User: The target is acylphosphatase from Aminobacterium colombiense.

Target sequence: MKKQVRVLITGHVQGIGFRTSVRRAARRLHVTGWVKNNIDGSVEALFQGELTDVNSLLEWCEKGPFLSCVENVESIWQPLLKEFEDFSIHFE

Starting nanobody: QVQLQESGGGLVQPGGSLRLSCAASGTDDIILGMGWYRQAPGKERELVASITYRGRANYAESVEGRFTISRDNVKNTLYLQMNSLKPEDTAMYYCRDTSGSSWGQGTQVTVSS

Predicted complex (target, then binder):
Amino acid sequence: MKKQVRVLITGHVQGIGFRTSVRRAARRLHVTGWVKNNIDGSVEALFQGELTDVNSLLEWCEKGPFLSCVENVESIWQPLLKEFEDFSIHFE
Amino acid sequence: QVQLQESGGGLVQPGGSLRLSCAASGTDDIILGMGWYRQAPGKERELVASITYRGRANYAESVEGRFTISRDNVKNTLYLQMNSLKPEDTAMYYCRDTSGSSWGQGTQVTVSS
Repeated sequence: MKKQVRVLITGHVQGIGFRTSVRRAARRLHVTGWVKNNIDGSVEALFQGELTDVNSLLEWCEKGPFLSCVENVESIWQPLLKEFEDFSIHFE
Repeated sequence: QVQLQESGGGLVQPGGSLRLSCAASGTDDIILGMGWYRQAPGKERELVASITYRGRANYAESVEGRFTISRDNVKNTLYLQMNSLKPEDTAMYYCRDTSGSSWGQGTQVTVSS
């Protein structure tokens, strides 16, 4: 059964390839959804997938890529309403 | 798209207090992060405070200890309690969700004797 989570990642997490790294990790874990940079310096995401795979991606986010300093990963689980077919980076 | 409406600004003496409100509408989804920004004449817009869905707050150094950000997730409303106001706090104040791209019209705060 697929699950959905909204994620807010704070710390030194922009300008260092975080979004590209999340997309790569998500695709390896068969997690769909999206990731984007927020104007306050945080990174926001939506992850969809099997609970174990989504949890693995959340654990990865706690560490982040080499140059990041992740201070907090906040997750809010939601009902799965719309399924995504891939994992994308949003630039809005 | 999220629609944001600021209110609560006004003219106040130094040392006074104001409480700003920001009502968010136009979405059925949760809004993870929200923040207050300000822009004084001739200056760039700067972050004043931000708050996450679960209530984790962050403040600009210039306002820490004097301002308190809060939110009501049921009403989708963001607040900024501003105490011990100084002339340097004079600015147009804006709210914004951290994931959105639009700004509201803002609410003016003027601190003068």

None of these binders has been made or tested, so every structure and binding effect is a prediction.

The first candidate is T52L, numbering sequentially along each chain. The binder's T52, in CDR2, rests against target L8 and hydrogen-bonds to target E74. Would leucine hold the target more firmly?

Advisor: No, the predicted hold is weaker, and no reliable pose emerges. Leucine is larger and lacks a hydroxyl, so crowding or loss of the hydrogen bond may be responsible. The starting design remains the baseline.

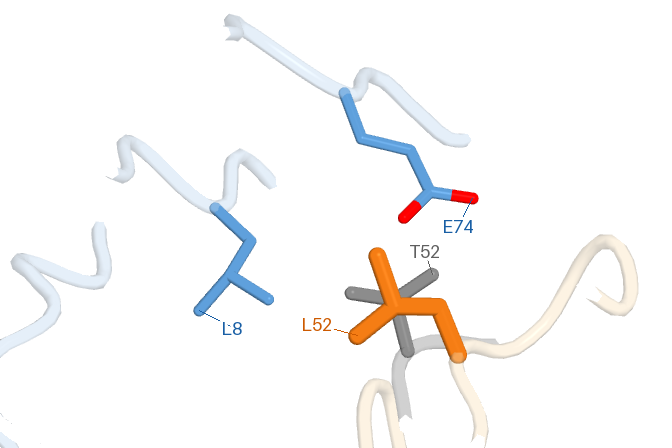
T52L near target L8 and E74, with the old side chain gray, the new one orange and target residues blue. Only one of the repeated predictions is pictured each time, with dashes for its possible hydrogen bonds; some don't hold up in repeat predictions, and the text doesn't count them.

User: Next door, binder Y53 lies against target I76, and its backbone hydrogen-bonds to target E74. Does Y53N make the binder stick better?

Advisor: No, predicted binding worsens. The pose is uncertain, but small, polar asparagine probably covers the hydrophobic I76 poorly.

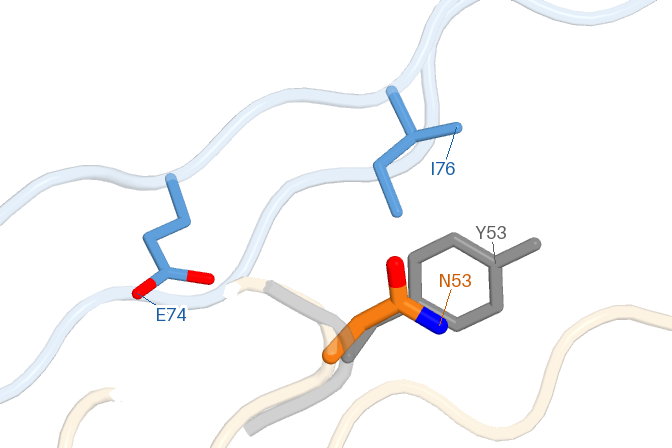
Y53N beside target E74 and I76.

User: In CDR3, S99 makes a backbone hydrogen bond to target K36. Should S99M be avoided?

Advisor: Yes, computed binding drops, with no dependable pose. A backbone bond gains nothing obvious from a longer side chain, and methionine may be hard to accommodate.

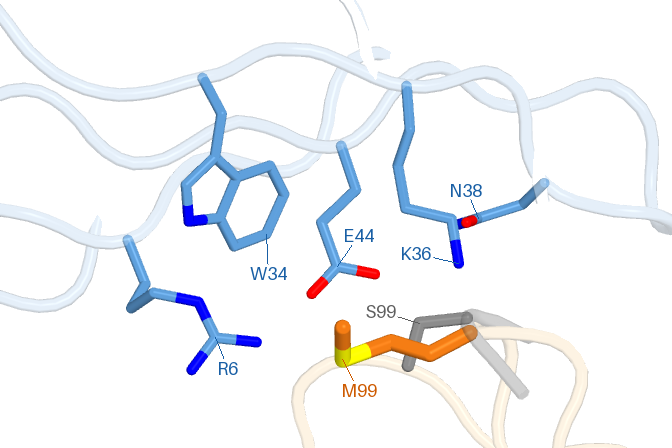
S99M with target R6, W34, K36, N38 and E44.

User: Is S99H, replacing the same serine by target K36, a gain-of-binding change?

Advisor: No, it is predicted to lose binding. Its placement is also unclear, though two quite different replacements faring poorly suggests that serine's small size matters.

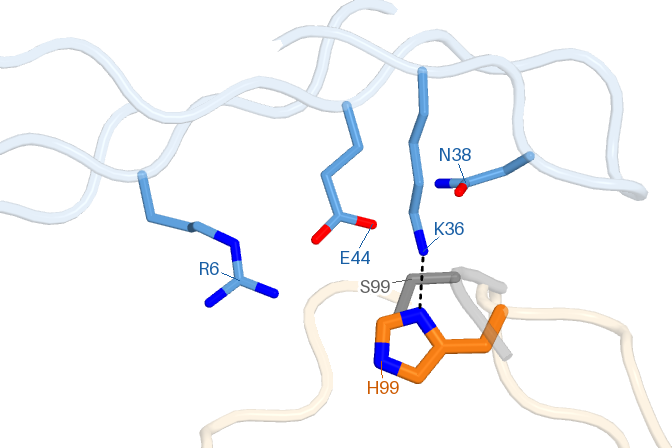
S99H with target R6, K36, N38 and E44.

User: R54 in CDR2 leans on target E74 and I76, bonds through its backbone to E74, and hydrogen-bonds to the backbone of target S75. What does R54N do to affinity?

Advisor: Nothing meaningful in the prediction, so the baseline stands. Asparagine keeps the E74 contacts and adds a hydrogen bond there, perhaps offsetting the loss of S75 and I76.

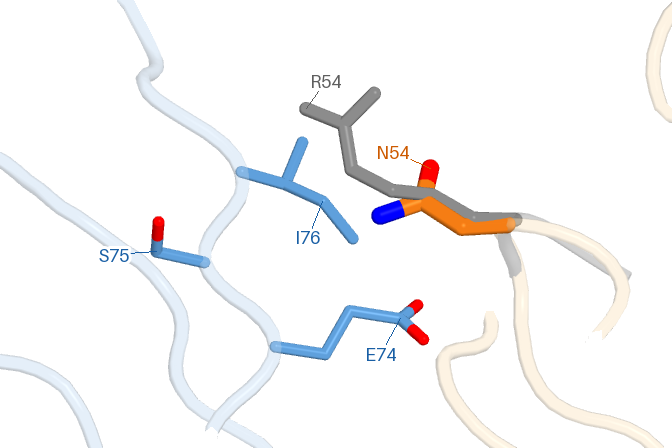
R54N alongside target E74, S75 and I76.

User: S50 in CDR2 only grazes target D40. In what direction, if any, would S50T move binding?

Advisor: Upward, by prediction, and S50T joins the baseline. Threonine sits against D40, its extra methyl group plausibly filling a small gap while the side chain stays polar.

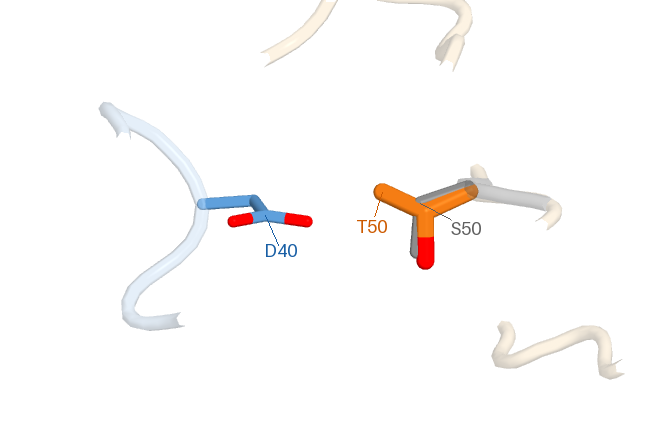
S50T next to target D40.

User: On this baseline, would Y53K grip more firmly than the tyrosine, which contacts target E74 and I76?

Advisor: No, the expected grip is far weaker. There is no trustworthy pose, but a flexible, charged lysine seems a poor substitute for a flat ring against I76.

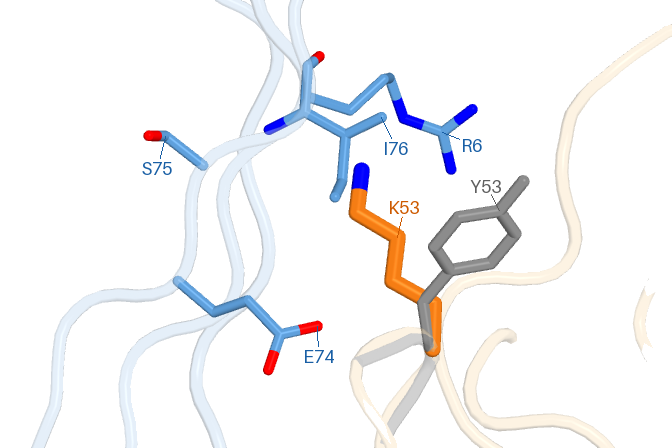
Y53K overlaid on the earlier design's pose, with target R6, E74, S75 and I76.

User: L32 in CDR1 nestles against target R6, E44 and I76. Does L32Q improve binding?

Advisor: No, modelled binding is much worse, and the pose is unresolved. Despite the charged neighbors, this spot may need nonpolar packing, and burying an amide is costly without good hydrogen-bond partners.

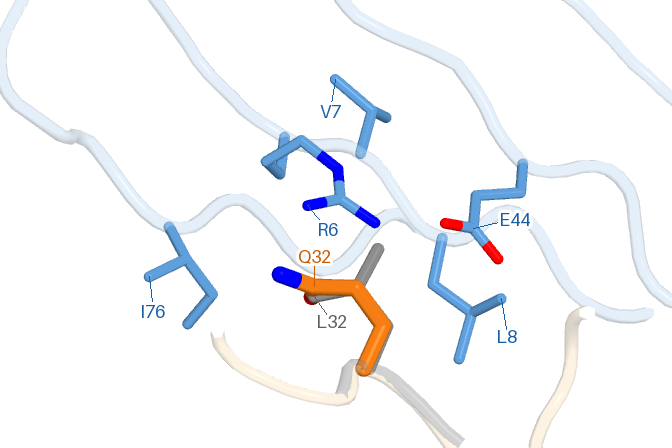
L32Q overlaid on the earlier design's pose, with target R6, V7, L8, E44 and I76.

User: Y53F removes the hydroxyl from the binder tyrosine that meets target E74 and I76. Should it be avoided?

Advisor: Not necessarily; it is predicted to be neutral, and is not carried forward. Phenylalanine still covers I76, although the backbone bond to E74 disappears. The ring appears to matter more than the hydroxyl.

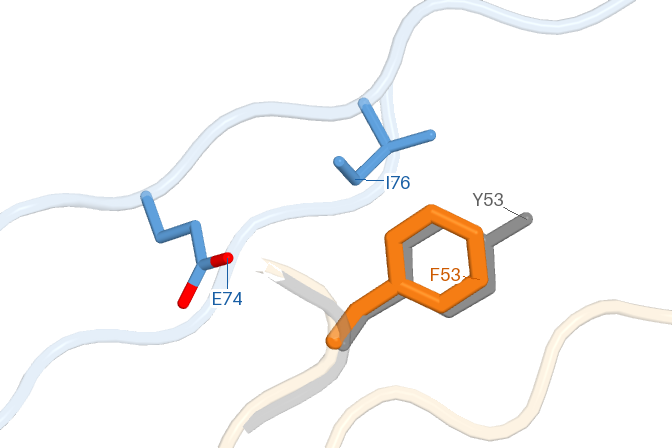
Y53F beside target E74 and I76.

User: R96 in CDR3 presses against target I39. Does R96K count as a gain-of-binding change?

Advisor: Yes, the predicted gain is large, and it joins S50T in the baseline. Lysine only brushes I39. Binder L32 picks up target L8, while binder Y37 and T50 lose their packing against target I39 and D40, respectively. A smaller side chain might let the binder settle differently, but these contacts do not explain so large a gain.

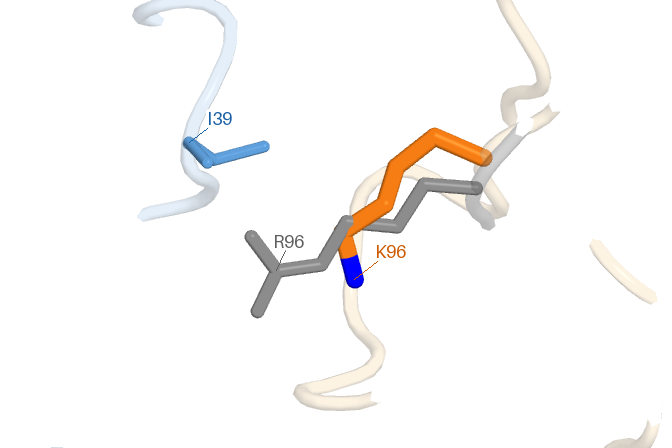
R96K next to target I39.

User: Binder T52 still touches target L8 and bonds to target E74. What does T52F do to affinity?

Advisor: It sharply lowers predicted affinity, leaving no credible pose. The ring is probably too bulky, and it cannot replace the hydroxyl's bond.

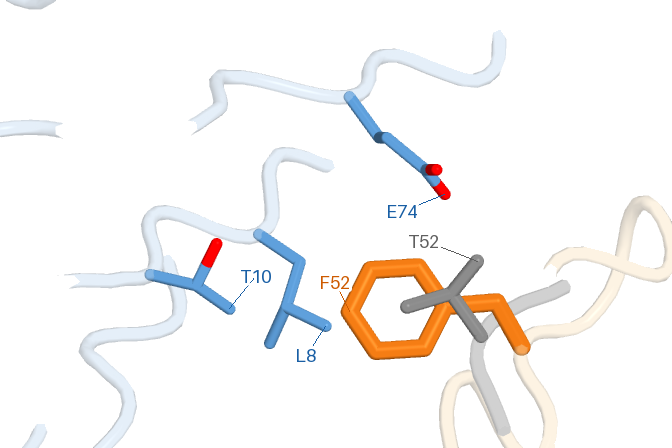
T52F with target L8, T10 and E74.

User: Which way, if any, would Y53M move binding, given the binder tyrosine's backbone bond to target E74 and contact with target I76?

Advisor: Steeply downward, as computed. Methionine touches target E74, S75 and I76, but the backbone bond goes. Binder I30 and R54 also lose their packing against target R6 and I76, respectively. New packing by binder T52 and K96 does not appear to compensate. Since phenylalanine loses the same bond harmlessly, the missing ring is the likelier cause.

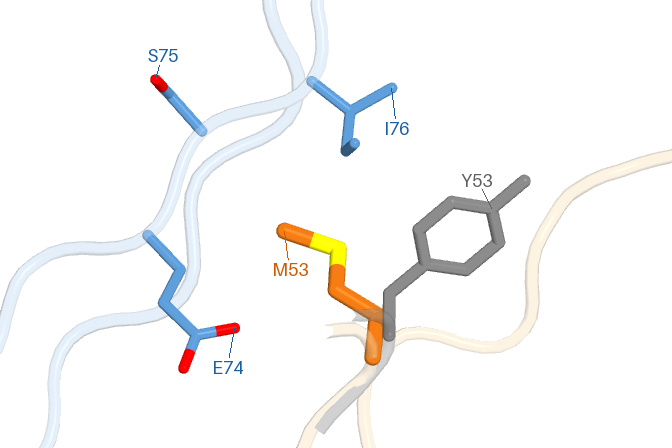
Y53M alongside target E74, S75 and I76.

User: With T52H replacing the threonine that meets target L8 and E74, would the binder hold on more firmly?

Advisor: No, far less firmly in the prediction, and without a settled pose. Histidine can hydrogen-bond, yet it fares poorly like leucine and phenylalanine, which points to limited room.

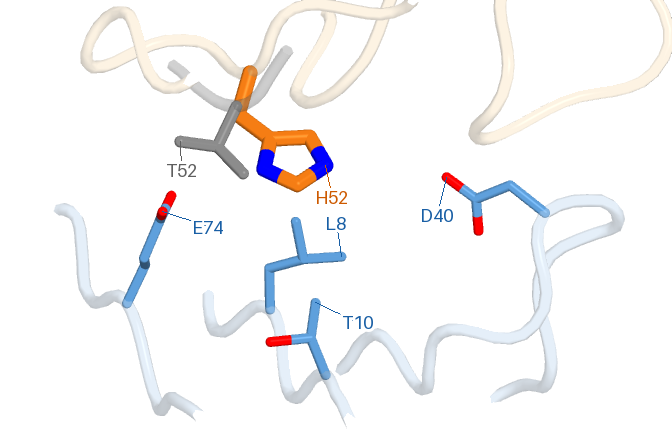
T52H with target L8, T10, D40 and E74.

User: I30 in CDR1 lies against target R6 and I76. Does I30T make the binder stick better?

Advisor: No, predicted binding is worse. Threonine only skims target R6, I76 and Q78. Binder T50 regains target D40, but the loss of isoleucine's nonpolar bulk likely outweighs that.

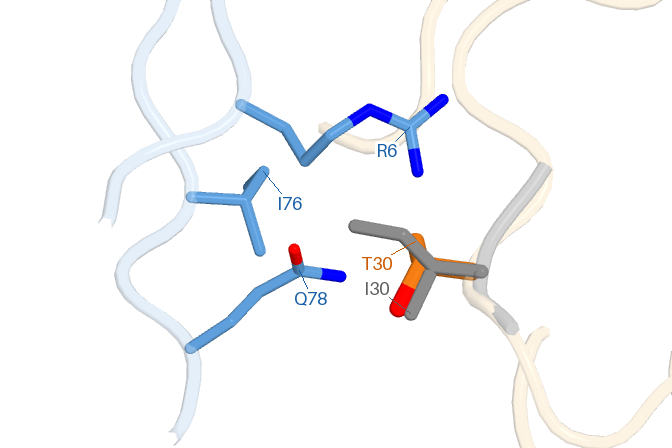
I30T near target R6, I76 and Q78.

User: Binder L32 now contacts target R6, V7, L8 and E44. Should L32K be avoided?

Advisor: Yes, expected binding drops greatly, and the binder cannot be placed reliably. Lysine could in principle pair with E44, but burying a positive charge near R6 and L8 probably costs more.

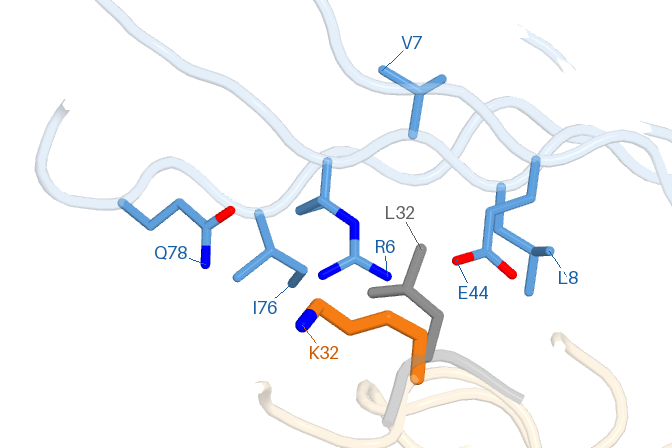
L32K overlaid on the earlier design's pose, with target R6, V7, L8, E44, I76 and Q78.

User: Is L32F, replacing that leucine among the same neighbors, a gain-of-binding change?

Advisor: No, the computed loss is large. Phenylalanine keeps those contacts and adds target E74 and I76, while binder K96 closes on target I39. The contacts alone do not explain the loss, though the ring may fit awkwardly.

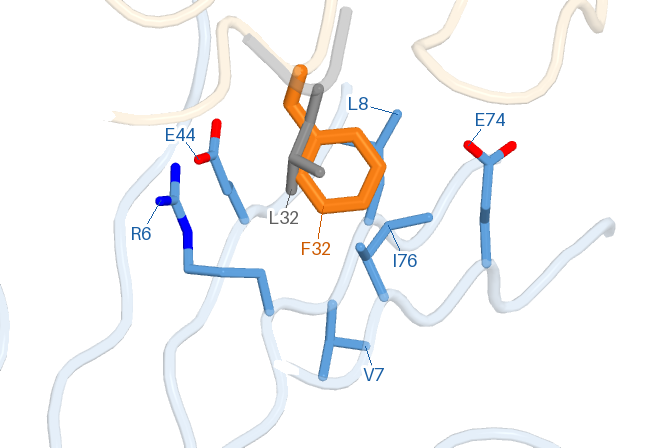
L32F among target R6, V7, L8, E44, E74 and I76.

User: Binder S99 retains its backbone bond to target K36. What does S99E do to affinity?

Advisor: Predicted affinity falls a long way, with no convincing pose. Like methionine and histidine, glutamate may be too large, and repulsion from target E44 could add to the cost.

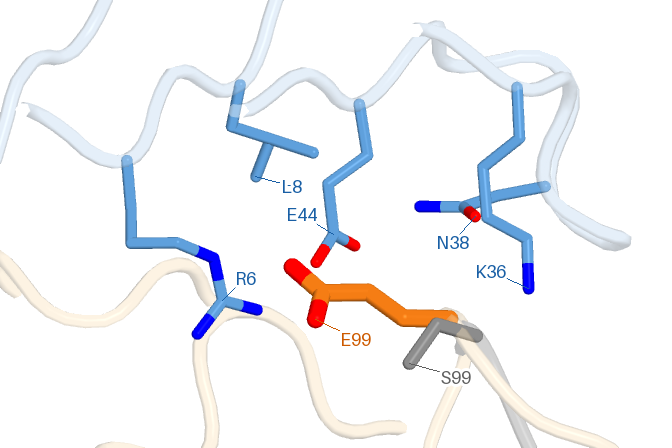
S99E overlaid on the earlier design's pose, with target R6, L8, K36, N38 and E44.

User: T98 in CDR3 hydrogen-bonds to target N38, touches target N38 and D40, and shares a backbone-to-backbone bond with target I39. In what direction, if any, would T98L move binding?

Advisor: Upward in the prediction, so T98L enters the baseline. Leucine gives up N38 but keeps the backbone bond and lies against I39 and D40, while binder K96 also settles against I39. Covering that hydrophobic side chain plausibly repays the lost polar bond.

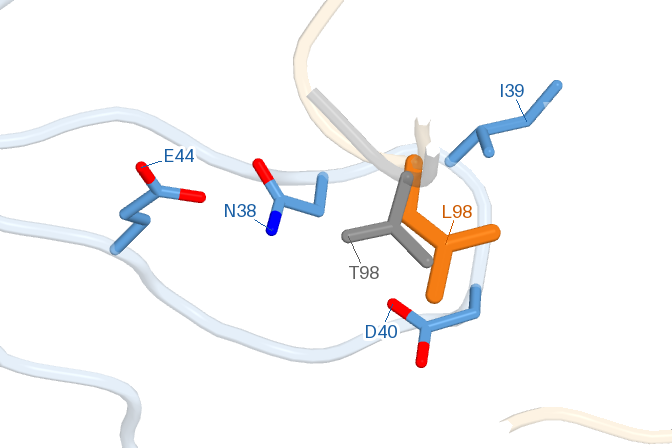
T98L with target N38, I39, D40 and E44.

User: G33 in CDR1 makes only glancing contact with target L8. Would G33L give a firmer hold?

Advisor: No, the modelled hold is far weaker. Leucine reaches target L8 and D40, and binder T52 and S99 gain contacts with target E74 and E44, respectively. However, the backbone bonds from binder Y53 to target E74 and binder L98 to target I39 vanish, as does binder K96's packing. The added bulk may wedge the loops out of position.

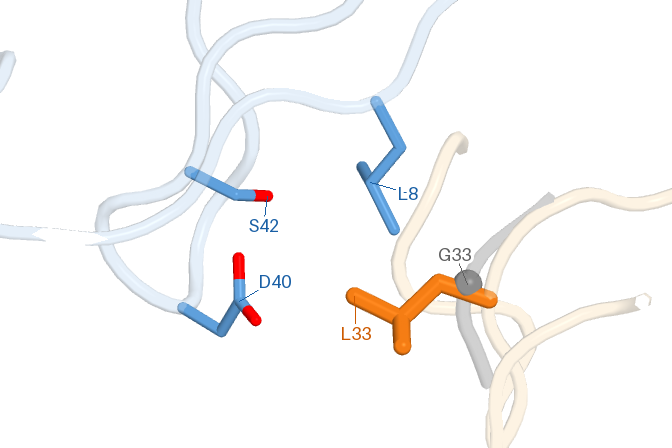
G33L near target L8, D40 and S42.

User: Which design comes out best overall?

Advisor: The one carrying S50T, R96K and T98L. It is predicted to bind far better than the start, with a confidently modelled interface.

Final sequence: QVQLQESGGGLVQPGGSLRLSCAASGTDDIILGMGWYRQAPGKERELVATITYRGRANYAESVEGRFTISRDNVKNTLYLQMNSLKPEDTAMYYCKDLSGSSWGQGTQVTVSS

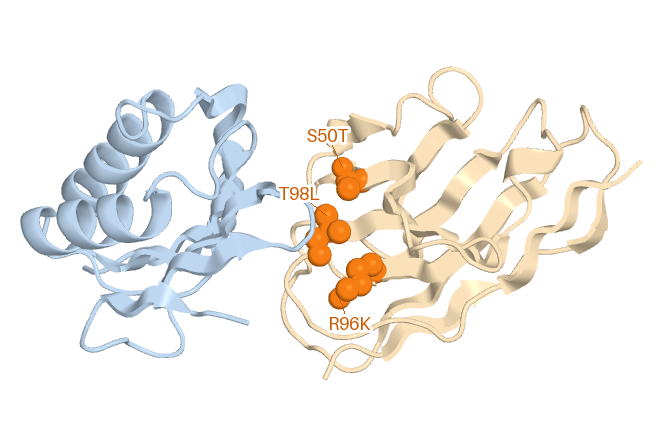
The whole final complex, with the target pale blue, the binder pale orange and side chains that differ from the start as orange spheres.

User: What does this target want from a binder?

Advisor: The predictions favor a close fit over the target strands bearing R6, L8, E44, E74 and I76, and over its loop at I39 and D40.

Against the strands, they favor aliphatic side chains at binder I30 and L32, a small hydroxyl-bearing T52 and an aromatic ring at 53, while 54 accepts arginine or asparagine. Binder D29 forms a salt bridge with target R6, though no candidate probes its value.

Against the loop, they favor threonine at binder position 50, lysine at 96 and leucine at 98, with the backbone bond to target I39 intact. The binder's framework W103 also touches I39.

They disfavor extra bulk at binder positions 33, 52 and 99, a smaller polar residue at 30, polar, charged or aromatic replacements at 32, and losing the ring at 53. Fit appears to count for more than added contacts.